Biochemist: How does an antibody hold a surface that mixes greasy side chains, charges and exposed backbone? Our target is a DUF2622 domain-containing protein from Morganellaceae.

Target sequence: MSEYLVRVEIYDASIEDYEFLHNAMSGIGMYKSLHIQGLDLKALPDGTYFGASLLTAIALRDRVLAISRPLSSDEPSIFVAQVSDWASCLHSLN

Starting Fv, numbered sequentially along each chain: VH: QVQLVQSGAEVKKPGASVKVSCKASGYTFTDDFIHWVRQAPGQGLEWMGYIDPFDGNTKYAQNFQDRVTMTRDTSISTAYMELSRLRSDDTAVYYCARGSDAGTGFAMDYWGQGTTVTVSS VL: DIVMSQSPSSLSASVGDRVTITCKSSQSITGRYLGKNVLAWYQQKPGKSPKLLIYWADKLESGVPDRFSGSGSGTDFTLTISSLQPEDFATYYCQQSFNLFTFGQGTKLEIK

Here is the predicted structure of the unmutated complex.
């Protein structure tokens, strides 16, 4: 498996559209929160997702595009990066 | 519901090739990986590789890398596994199985009925 | 490659017994940042395809009786059958999906 950071921007979306987006992204293993071993859940920045996948970056982008395009008035902006290392300063979700 | 139906039993001579098919139904074929797993008589399960039907990308286990080819035809929701240069120790039951990223933690949740391949010496 | 070692290789038990099968990986299969253990348990009856029982080490697949449970983390994992039934005669396999896919060698469960 590979670990990915995904940034998605959708346009003119309602609160319900963002809720749909988050749920659909979680369905492909991409989560808006980060569980760091032994710590509280941390919130990723808005429009940012992290997860594990067997997909390539191109295939994951295409799945994200399929999810996000119906929710956006313009073409979504999508960035997918496979992660080998990271550091964070994030707020707890409590 | 989700079903994977495999092609029938094969008898082959050493040095030949075999191509096993796996027809998927009851879900969107391009959403989930198809794995191939074999089991020799009286032995355990051996993972051979997977294909992503979305783009045809494959990953093979090291010991099959130079003999296995996995393909798919999205128009008929069918995956294929071809094993070349057969030898007697390739005699096994060959399974296809569906794996998903998010639904089952990369586990193989639905399996085909298996295809017996016999390589006669 | 991640090697999966099951213990015991075979086991005899009576209906109603509590049965424990262990699986050990050669390296940790816990997702560092997701906290999930990428381990599955399968049941295979003679002449049948494997059946998924447990995924993510401790999540019960739909339709699987709740006498089955999974536990463990890191390198050490356990499948437990709390009250063995006659239909639980099978071979059980663990499988990691942290790096590629590797099965344990199997544990054959026989009823006395």
């Amino acid at each position: 498996m590979s670990e990915y950071l995904v940034r998605v921007e959708i346009y003119d979306a309602s609160i319900e559209d963002y809720e749909f987006l988050h749920n659909a992204m979680s369905g492909i293993g991409m989560y808006k929160s980060l569980h760091i071993q032994g710590l509280d859940l941390k919130a990723l920045p808005d429009g940012t997702y992290f997860g594990a996948s067997l997909l390539t970056a191109i295939a994951l982008r295409d799945r994200v595009l399929a999810i996000s395009r119906p929710l956006s008035s313009d073409e979504p902006s999508i960035f997918v990066a496979q992660v080998s290392d990271w550091a964070s300063c994030l707020h707890s979700l409590n | 519901q989700v079903q994977l139906v495999q092609s029938g039993a094969e008898v082959k001579k050493p040095g030949a090739s075999v191509k096993v098919s796996c027809k998927a139904s009851g879900y969107t074929f391009t959403d989930d990986f198809i794995h191939w797993v074999r089991q020799a008589p009286g032995q355990g399960l051996e993972w051979m590789g997977y294909i992503d039907p979305f783009d045809g990308n494959t990953k093979y286990a090291q010991n099959f890398q130079d003999r296995v080819t996995m393909t798919r035809d999205t128009s008929i929701s069918t995956a294929y596994m071809e094993l070349s240069r057969l030898r007697s120790d390739d005699t096994a039951v060959y399974y296809c199985a569906r794996g998903s990223d998010a639904g089952t933690g990369f586990a193989m949740d639905y399996w085909g009925q298996g295809t017996t391949v016999t390589v006669s010496s | 490659d991640i090697v999966m070692s099951q213990s015991p290789s075979s086991l005899s038990a009576s209906v109603g017994d509590r049965v424990t099968i262990t699986c050990k990986s050669s390296q940790s299969i816990t997702g560092r940042y997701l906290g999930k253990n990428v381990l599955a348990w399968y049941q295979q009856k003679p002449g049948k395809s494997p059946k998924l029982l447990i995924y993510w080490a401790d999540k019960l697949e739909s339709g699987v009786p709740d006498r089955f449970s999974g536990s463990g983390s890191g390198t050490d994992f356990t499948l437990t059958i709390s009250s063995l039934q006659p239909e639980d005669f099978a071979t059980y396999y663990c499988q990691q999906s942290f790096n590629l896919f590797t099965f344990g060698q199997g544990t054959k469960l026989e009823i006395k």

Structural biologist: It must bury nonpolar surface without leaving polar groups unpaired. Every structure and outcome here comes from computation rather than experiment.

Biochemist: Take light-chain L34I/S97R. Leu34 rests on target Ala52, and Ser97 grazes target Met1.

Structural biologist: The modelled interaction gets weaker. No reliable pose emerges, so contacts cannot explain why.

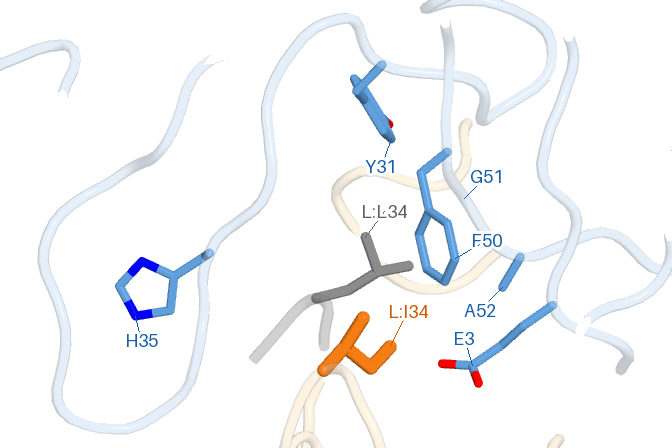
Light-chain L34I near target Tyr31 and Ala52, with the old side chain gray, the new orange and the target blue. In every panel, a dashed line is a polar contact in that particular model; only those that persist from model to model count as bonds in the text.

Biochemist: And light-chain G35K/F98I? Gly35 brushes target His35, while Phe98 meets target Met1 through packing and a backbone hydrogen bond.

Structural biologist: That is predicted to be tolerated, and the template stays. Ile98 keeps both contacts, suggesting neither needs a ring; Lys35 just reaches target Gln37.

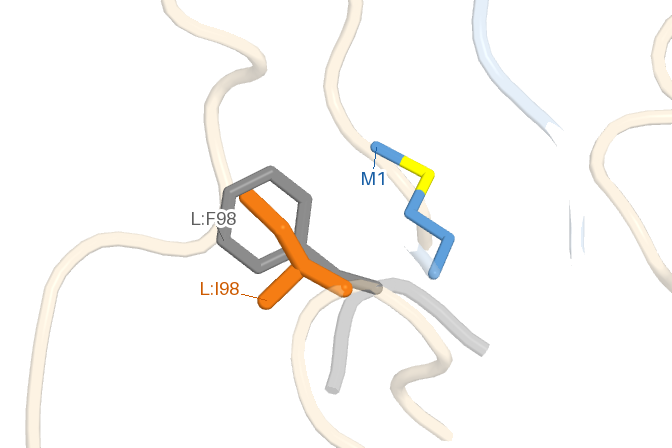
Light-chain F98I beside target Met1.

Biochemist: What about heavy-chain F54D/A102S? Phe54 lies against target Asp62, and Ala102 against target Ile28.

Structural biologist: The modelled interface improves, making this the template. Asp54 forms a salt bridge with target Arg63, while Ser102 skims target Gly27, Ile28 and Gly29. Charge pairing may help, though neither mutation is isolated.

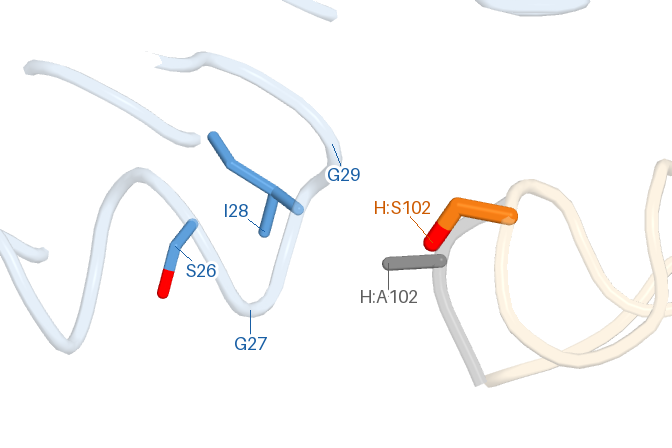
Heavy-chain A102S near target Gly27, Ile28 and Gly29.

Biochemist: How about heavy-chain F33W/F106Y? Phe33 covers target Leu54 and Leu55; Phe106 contacts target Met1, Ala52, Ser53 and Leu54.

Structural biologist: A large predicted loss, with no dependable pose. Perhaps this mostly nonpolar patch cannot accommodate the bigger ring or the added hydroxyl.

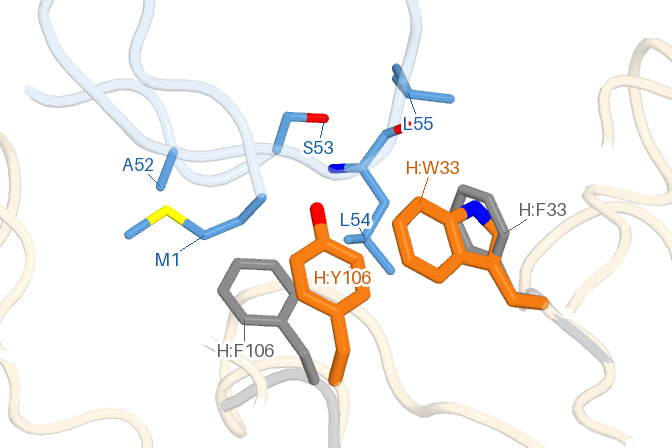
Heavy-chain F33W/F106Y overlaid on the template's pose, near target Met1, Leu54 and Leu55.

Biochemist: Heavy-chain F33Y/D54Y changes the same leucine contact, plus the partner of target Arg63. What happens?

Structural biologist: The modelled interface deteriorates sharply, again without a trustworthy pose. Both variants replacing heavy-chain Phe33 fare badly, which suggests a preference for phenylalanine, but each carries another mutation.

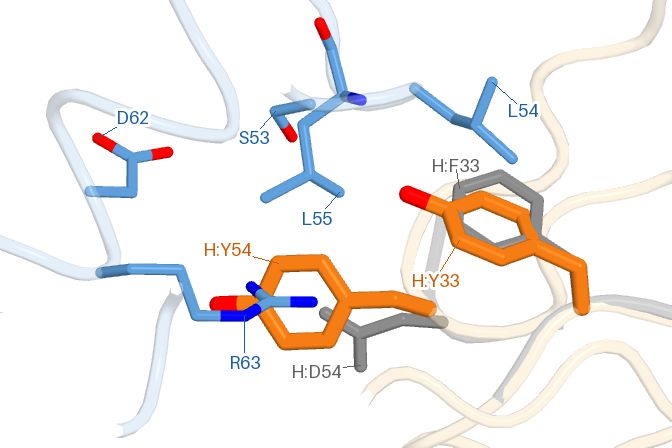
Heavy-chain F33Y/D54Y overlaid on the template's pose, near target Leu54, Leu55 and Arg63.

Biochemist: Consider light-chain G31L/R32E. Gly31 grazes target Met1 and Glu3. Arg32 hydrogen-bonds with target Glu3 and Ser84, pairs with its Asp85 and leans on its Trp86.

Structural biologist: The modelled interaction gets much stronger, and both mutations carry forward. Leu31 nestles against target Met1 and Ala52. Glu32 makes only glancing contacts, and light-chain Phe98 loses its backbone bond. The new nonpolar burial plausibly outweighs the lost polar contacts, although the credit cannot be divided.

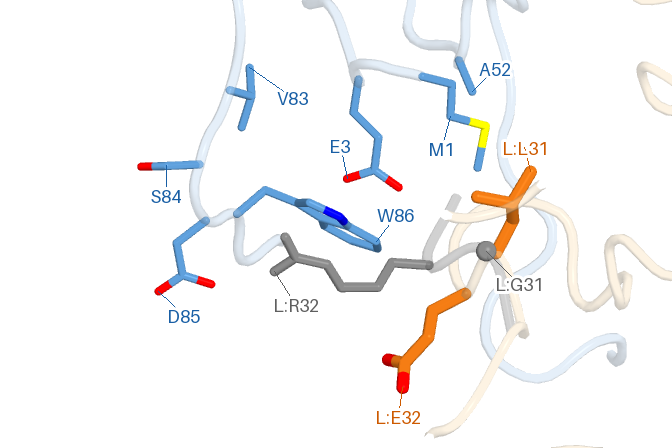
Light-chain G31L/R32E near target Met1, Glu3, Ala52, Asp85 and Trp86.

Biochemist: And heavy-chain D52N/D54W? In this template both aspartates only brush target Arg63, with Asp52 also near target Leu55.

Structural biologist: The modelled interaction is about unchanged, so the template stands. Asn52 skims target Leu55 and Ala59, and Trp54 target Asp62. Both charges appear dispensable here.

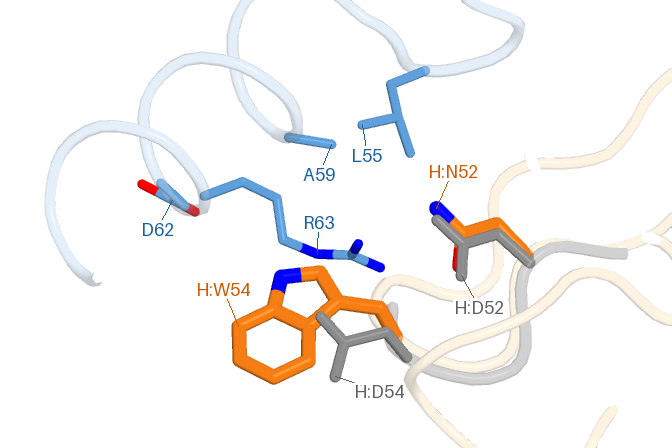
Heavy-chain D52N/D54W near target Leu55, Ala59, Asp62 and Arg63.

Biochemist: What of heavy-chain D101N/F106I? Asp101 hydrogen-bonds to target Ser53 and the Leu54 backbone; Phe106 spans target Met1 and Ala52 through Leu54.

Structural biologist: It is predicted to be damaging. Asn101 loses both bonds, and Ile106 keeps only target Met1 and Leu54. A looser hold around target Ser53 probably outweighs new heavy-chain backbone bonds to target Arg63.

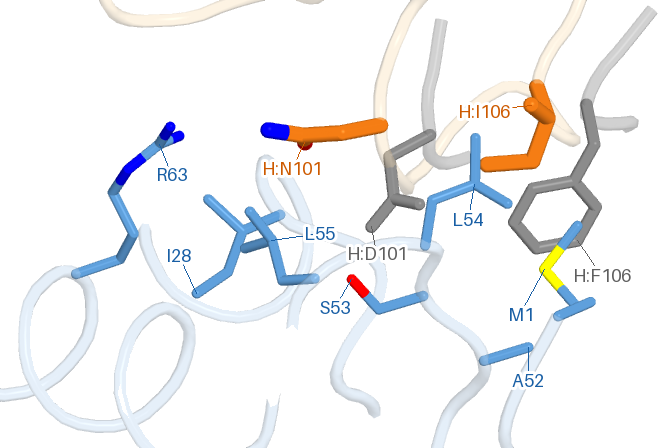
Heavy-chain D101N/F106I near target Met1, Ala52, Ser53 and Leu54.

Biochemist: Now light-chain Y33V/F98K. Tyr33 sits among target Tyr31, Leu34, Phe50, Gly51, Ala52 and Trp86, bonding to the target backbone at His35 and Ala52. Phe98 grazes target Met1.

Structural biologist: Neither a predicted gain nor a loss, leaving the template in place. Val33 drops both bonds but retains target Leu34, Phe50 and Trp86, and Lys98 still grazes Met1. That remaining hydrophobic contact may suffice.

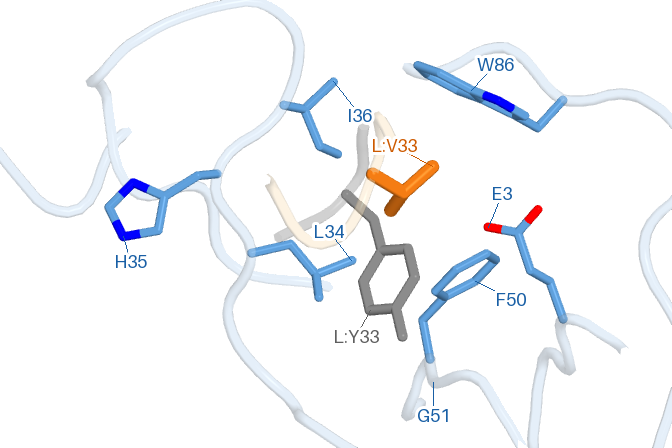
Light-chain Y33V near target Leu34, Phe50 and Trp86.

Biochemist: How does heavy-chain F106L with light-chain E32Y fare? Phe106 covers target Met1 and Ala52 through Leu54; Glu32 brushes target His35, Ile36, Gln37 and Trp86.

Structural biologist: The modelled interaction gets far weaker. Tyr32 settles on target Gln37, but Leu106 gives up target Ala52 and Ser53, and light-chain Tyr33 loses some packing. Isoleucine left the same gap, so the flat ring at heavy-chain 106 may matter.

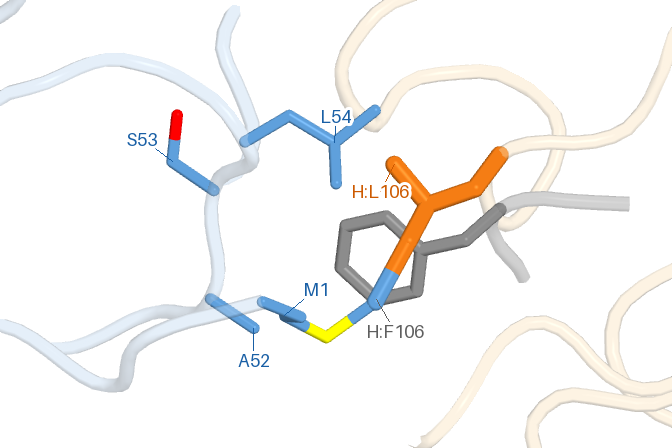
Heavy-chain F106L near target Met1, Ala52, Ser53 and Leu54.

Biochemist: And heavy-chain D101P with light-chain Y33F? Asp101 bonds to target Ser53 and Leu54, while Tyr33 sits in the target's aromatic cluster and bonds to its Ala52 backbone.

Structural biologist: This is predicted to be advantageous and becomes the template. Pro101 bonds to Ser53 and Leu54 through its backbone and rests on target Leu55. Heavy-chain Ser102 gains packing and a hydrogen bond with target Ile28. Phe33 keeps the ring contacts, losing only the Ala52 bond. Proline may hold the loop in a suitable shape, though the mutations come together.

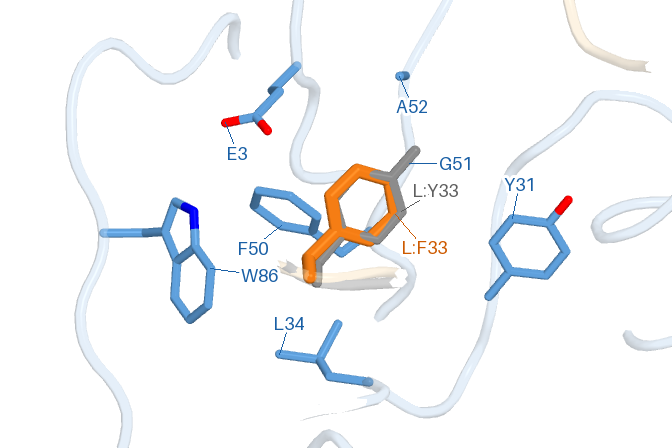
Light-chain Y33F among target Tyr31, Leu34, Phe50 and Trp86.

Biochemist: What about heavy-chain P101I with light-chain F33Y, starting from those backbone bonds and ring contacts?

Structural biologist: The modelled interface deteriorates. Ile101 touches target Ile28 and Leu55 but lacks proline's bonds, and heavy-chain Ser102 loses its own. Tyr33 regains the bond to target Ala52 while packing less widely. Hydrophobicity alone seems no substitute for proline's geometry.

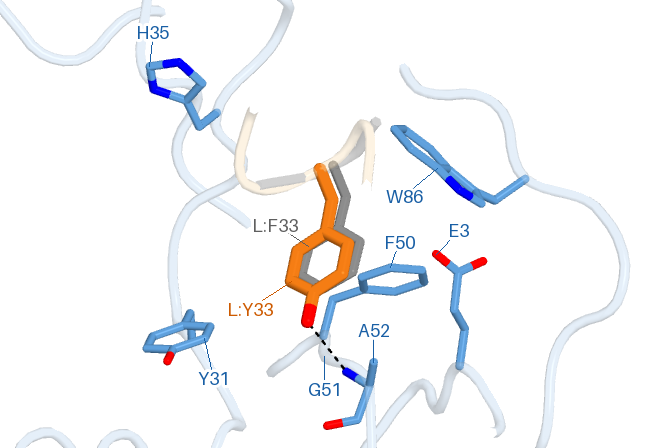
Light-chain F33Y near target His35, Phe50, Gly51 and Ala52.

Biochemist: Take heavy-chain S102P with light-chain F98Y. Ser102 holds target Ile28, and Phe98 now lies against target Met1.

Structural biologist: The predicted loss is large. Pro102 contacts target Ile28 and Gly29 without the hydrogen bond, and neighbouring Pro101 loses its bonds and packing. Tyr98 only skims Met1. Consecutive prolines may distort the heavy-chain loop.

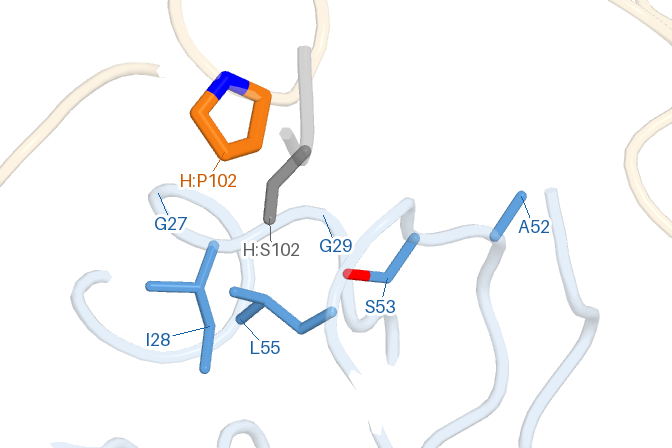
Heavy-chain S102P near target Ile28, Gly29 and Ser53.

Biochemist: And light-chain S97T/F98Y? Ser97 touches target Met1 lightly, Phe98 more fully.

Structural biologist: The pair is predicted to be tolerated, with no change of template. Both new residues keep those contacts. Since tyrosine fits here, heavy-chain S102P is the likelier cause of the previous loss.

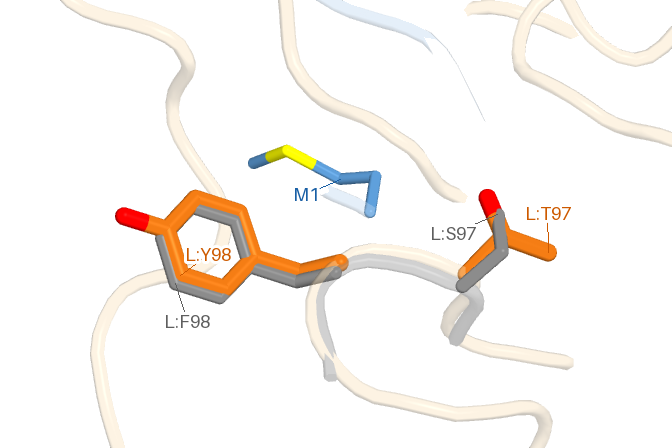
Light-chain S97T/F98Y beside target Met1.

Biochemist: What happens with heavy-chain N57Y/P101L? Asn57 grazes target Thr56, and Pro101 engages target Ser53 through Leu55.

Structural biologist: It is predicted to be severely damaging. Tyr57 leans on Thr56 and Leu101 on Leu55, but proline's backbone bonds disappear, as does the heavy-chain Ser102 bond. Salt bridges to target Arg63 return, apparently without compensating.

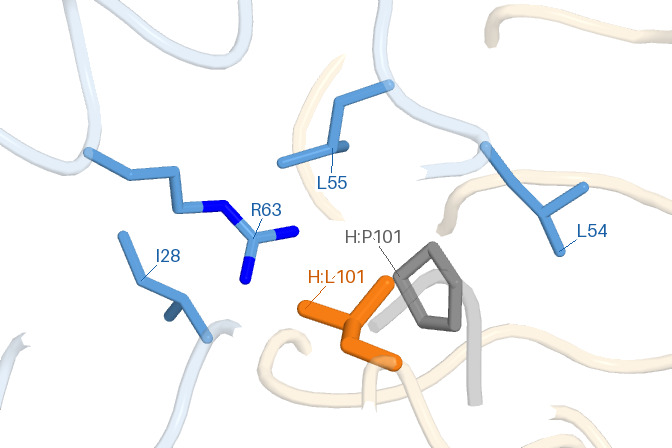
Heavy-chain P101L near target Ile28, Leu54, Leu55 and Arg63.

Biochemist: And heavy-chain P101D with light-chain L34Y? Pro101 has those same contacts, and Leu34 rests on target Tyr31.

Structural biologist: The modelled interaction gets weaker. Asp101 bonds to target Ser53 and Leu54, and Tyr34 adds bonds to the target backbone at Gly29 and Ala52. Yet heavy-chain Ser102 releases target Ile28. That bond vanishes in every variant replacing Pro101, suggesting proline positions its neighbour.

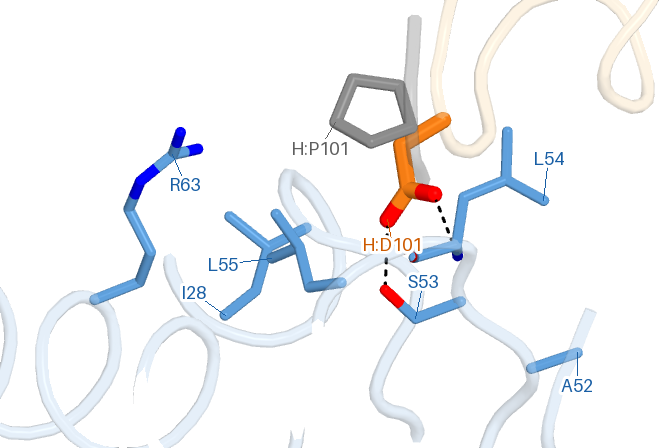
Heavy-chain P101D near target Ile28, Ser53 and Leu54.

Biochemist: Which design comes out best overall?

Structural biologist: The one carrying heavy-chain F54D/D101P/A102S and light-chain G31L/R32E/Y33F, a large predicted gain over the start, with a confidently modelled interface.

Its sequence: VH: QVQLVQSGAEVKKPGASVKVSCKASGYTFTDDFIHWVRQAPGQGLEWMGYIDPDDGNTKYAQNFQDRVTMTRDTSISTAYMELSRLRSDDTAVYYCARGSPSGTGFAMDYWGQGTTVTVSS VL: DIVMSQSPSSLSASVGDRVTITCKSSQSITLEFLGKNVLAWYQQKPGKSPKLLIYWADKLESGVPDRFSGSGSGTDFTLTISSLQPEDFATYYCQQSFNLFTFGQGTKLEIK

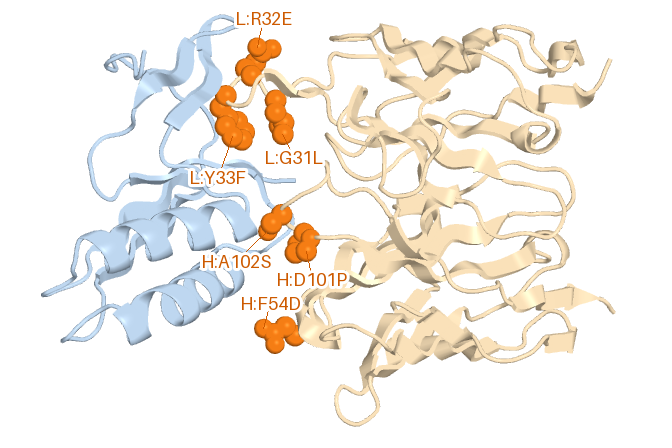
The whole final complex, target pale blue and binder pale orange, with side chains that differ from the start as orange spheres.

Biochemist: So what does this target want from a binder?

Structural biologist: The predictions favor fitted nonpolar contacts around a few backbone hydrogen bonds. That means heavy-chain Phe33 and Phe106 around target Leu54, heavy-chain Pro101 against target Ser53 through Leu55, and a small hydrogen-bond donor, heavy-chain Ser102, beside target Ile28. They also favor light-chain Leu31 over target Met1 and Ala52, and a hydrophobic side chain at light-chain 33 against target Phe50 and Trp86. Light-chain 98 is permissive, and salt bridges to target Arg63 look optional.

Because the mutations come in pairs, individual preferences remain inferences. Still, the predictions argue against replacing either of those heavy-chain phenylalanines, giving up heavy-chain Pro101, or putting a second proline directly after it.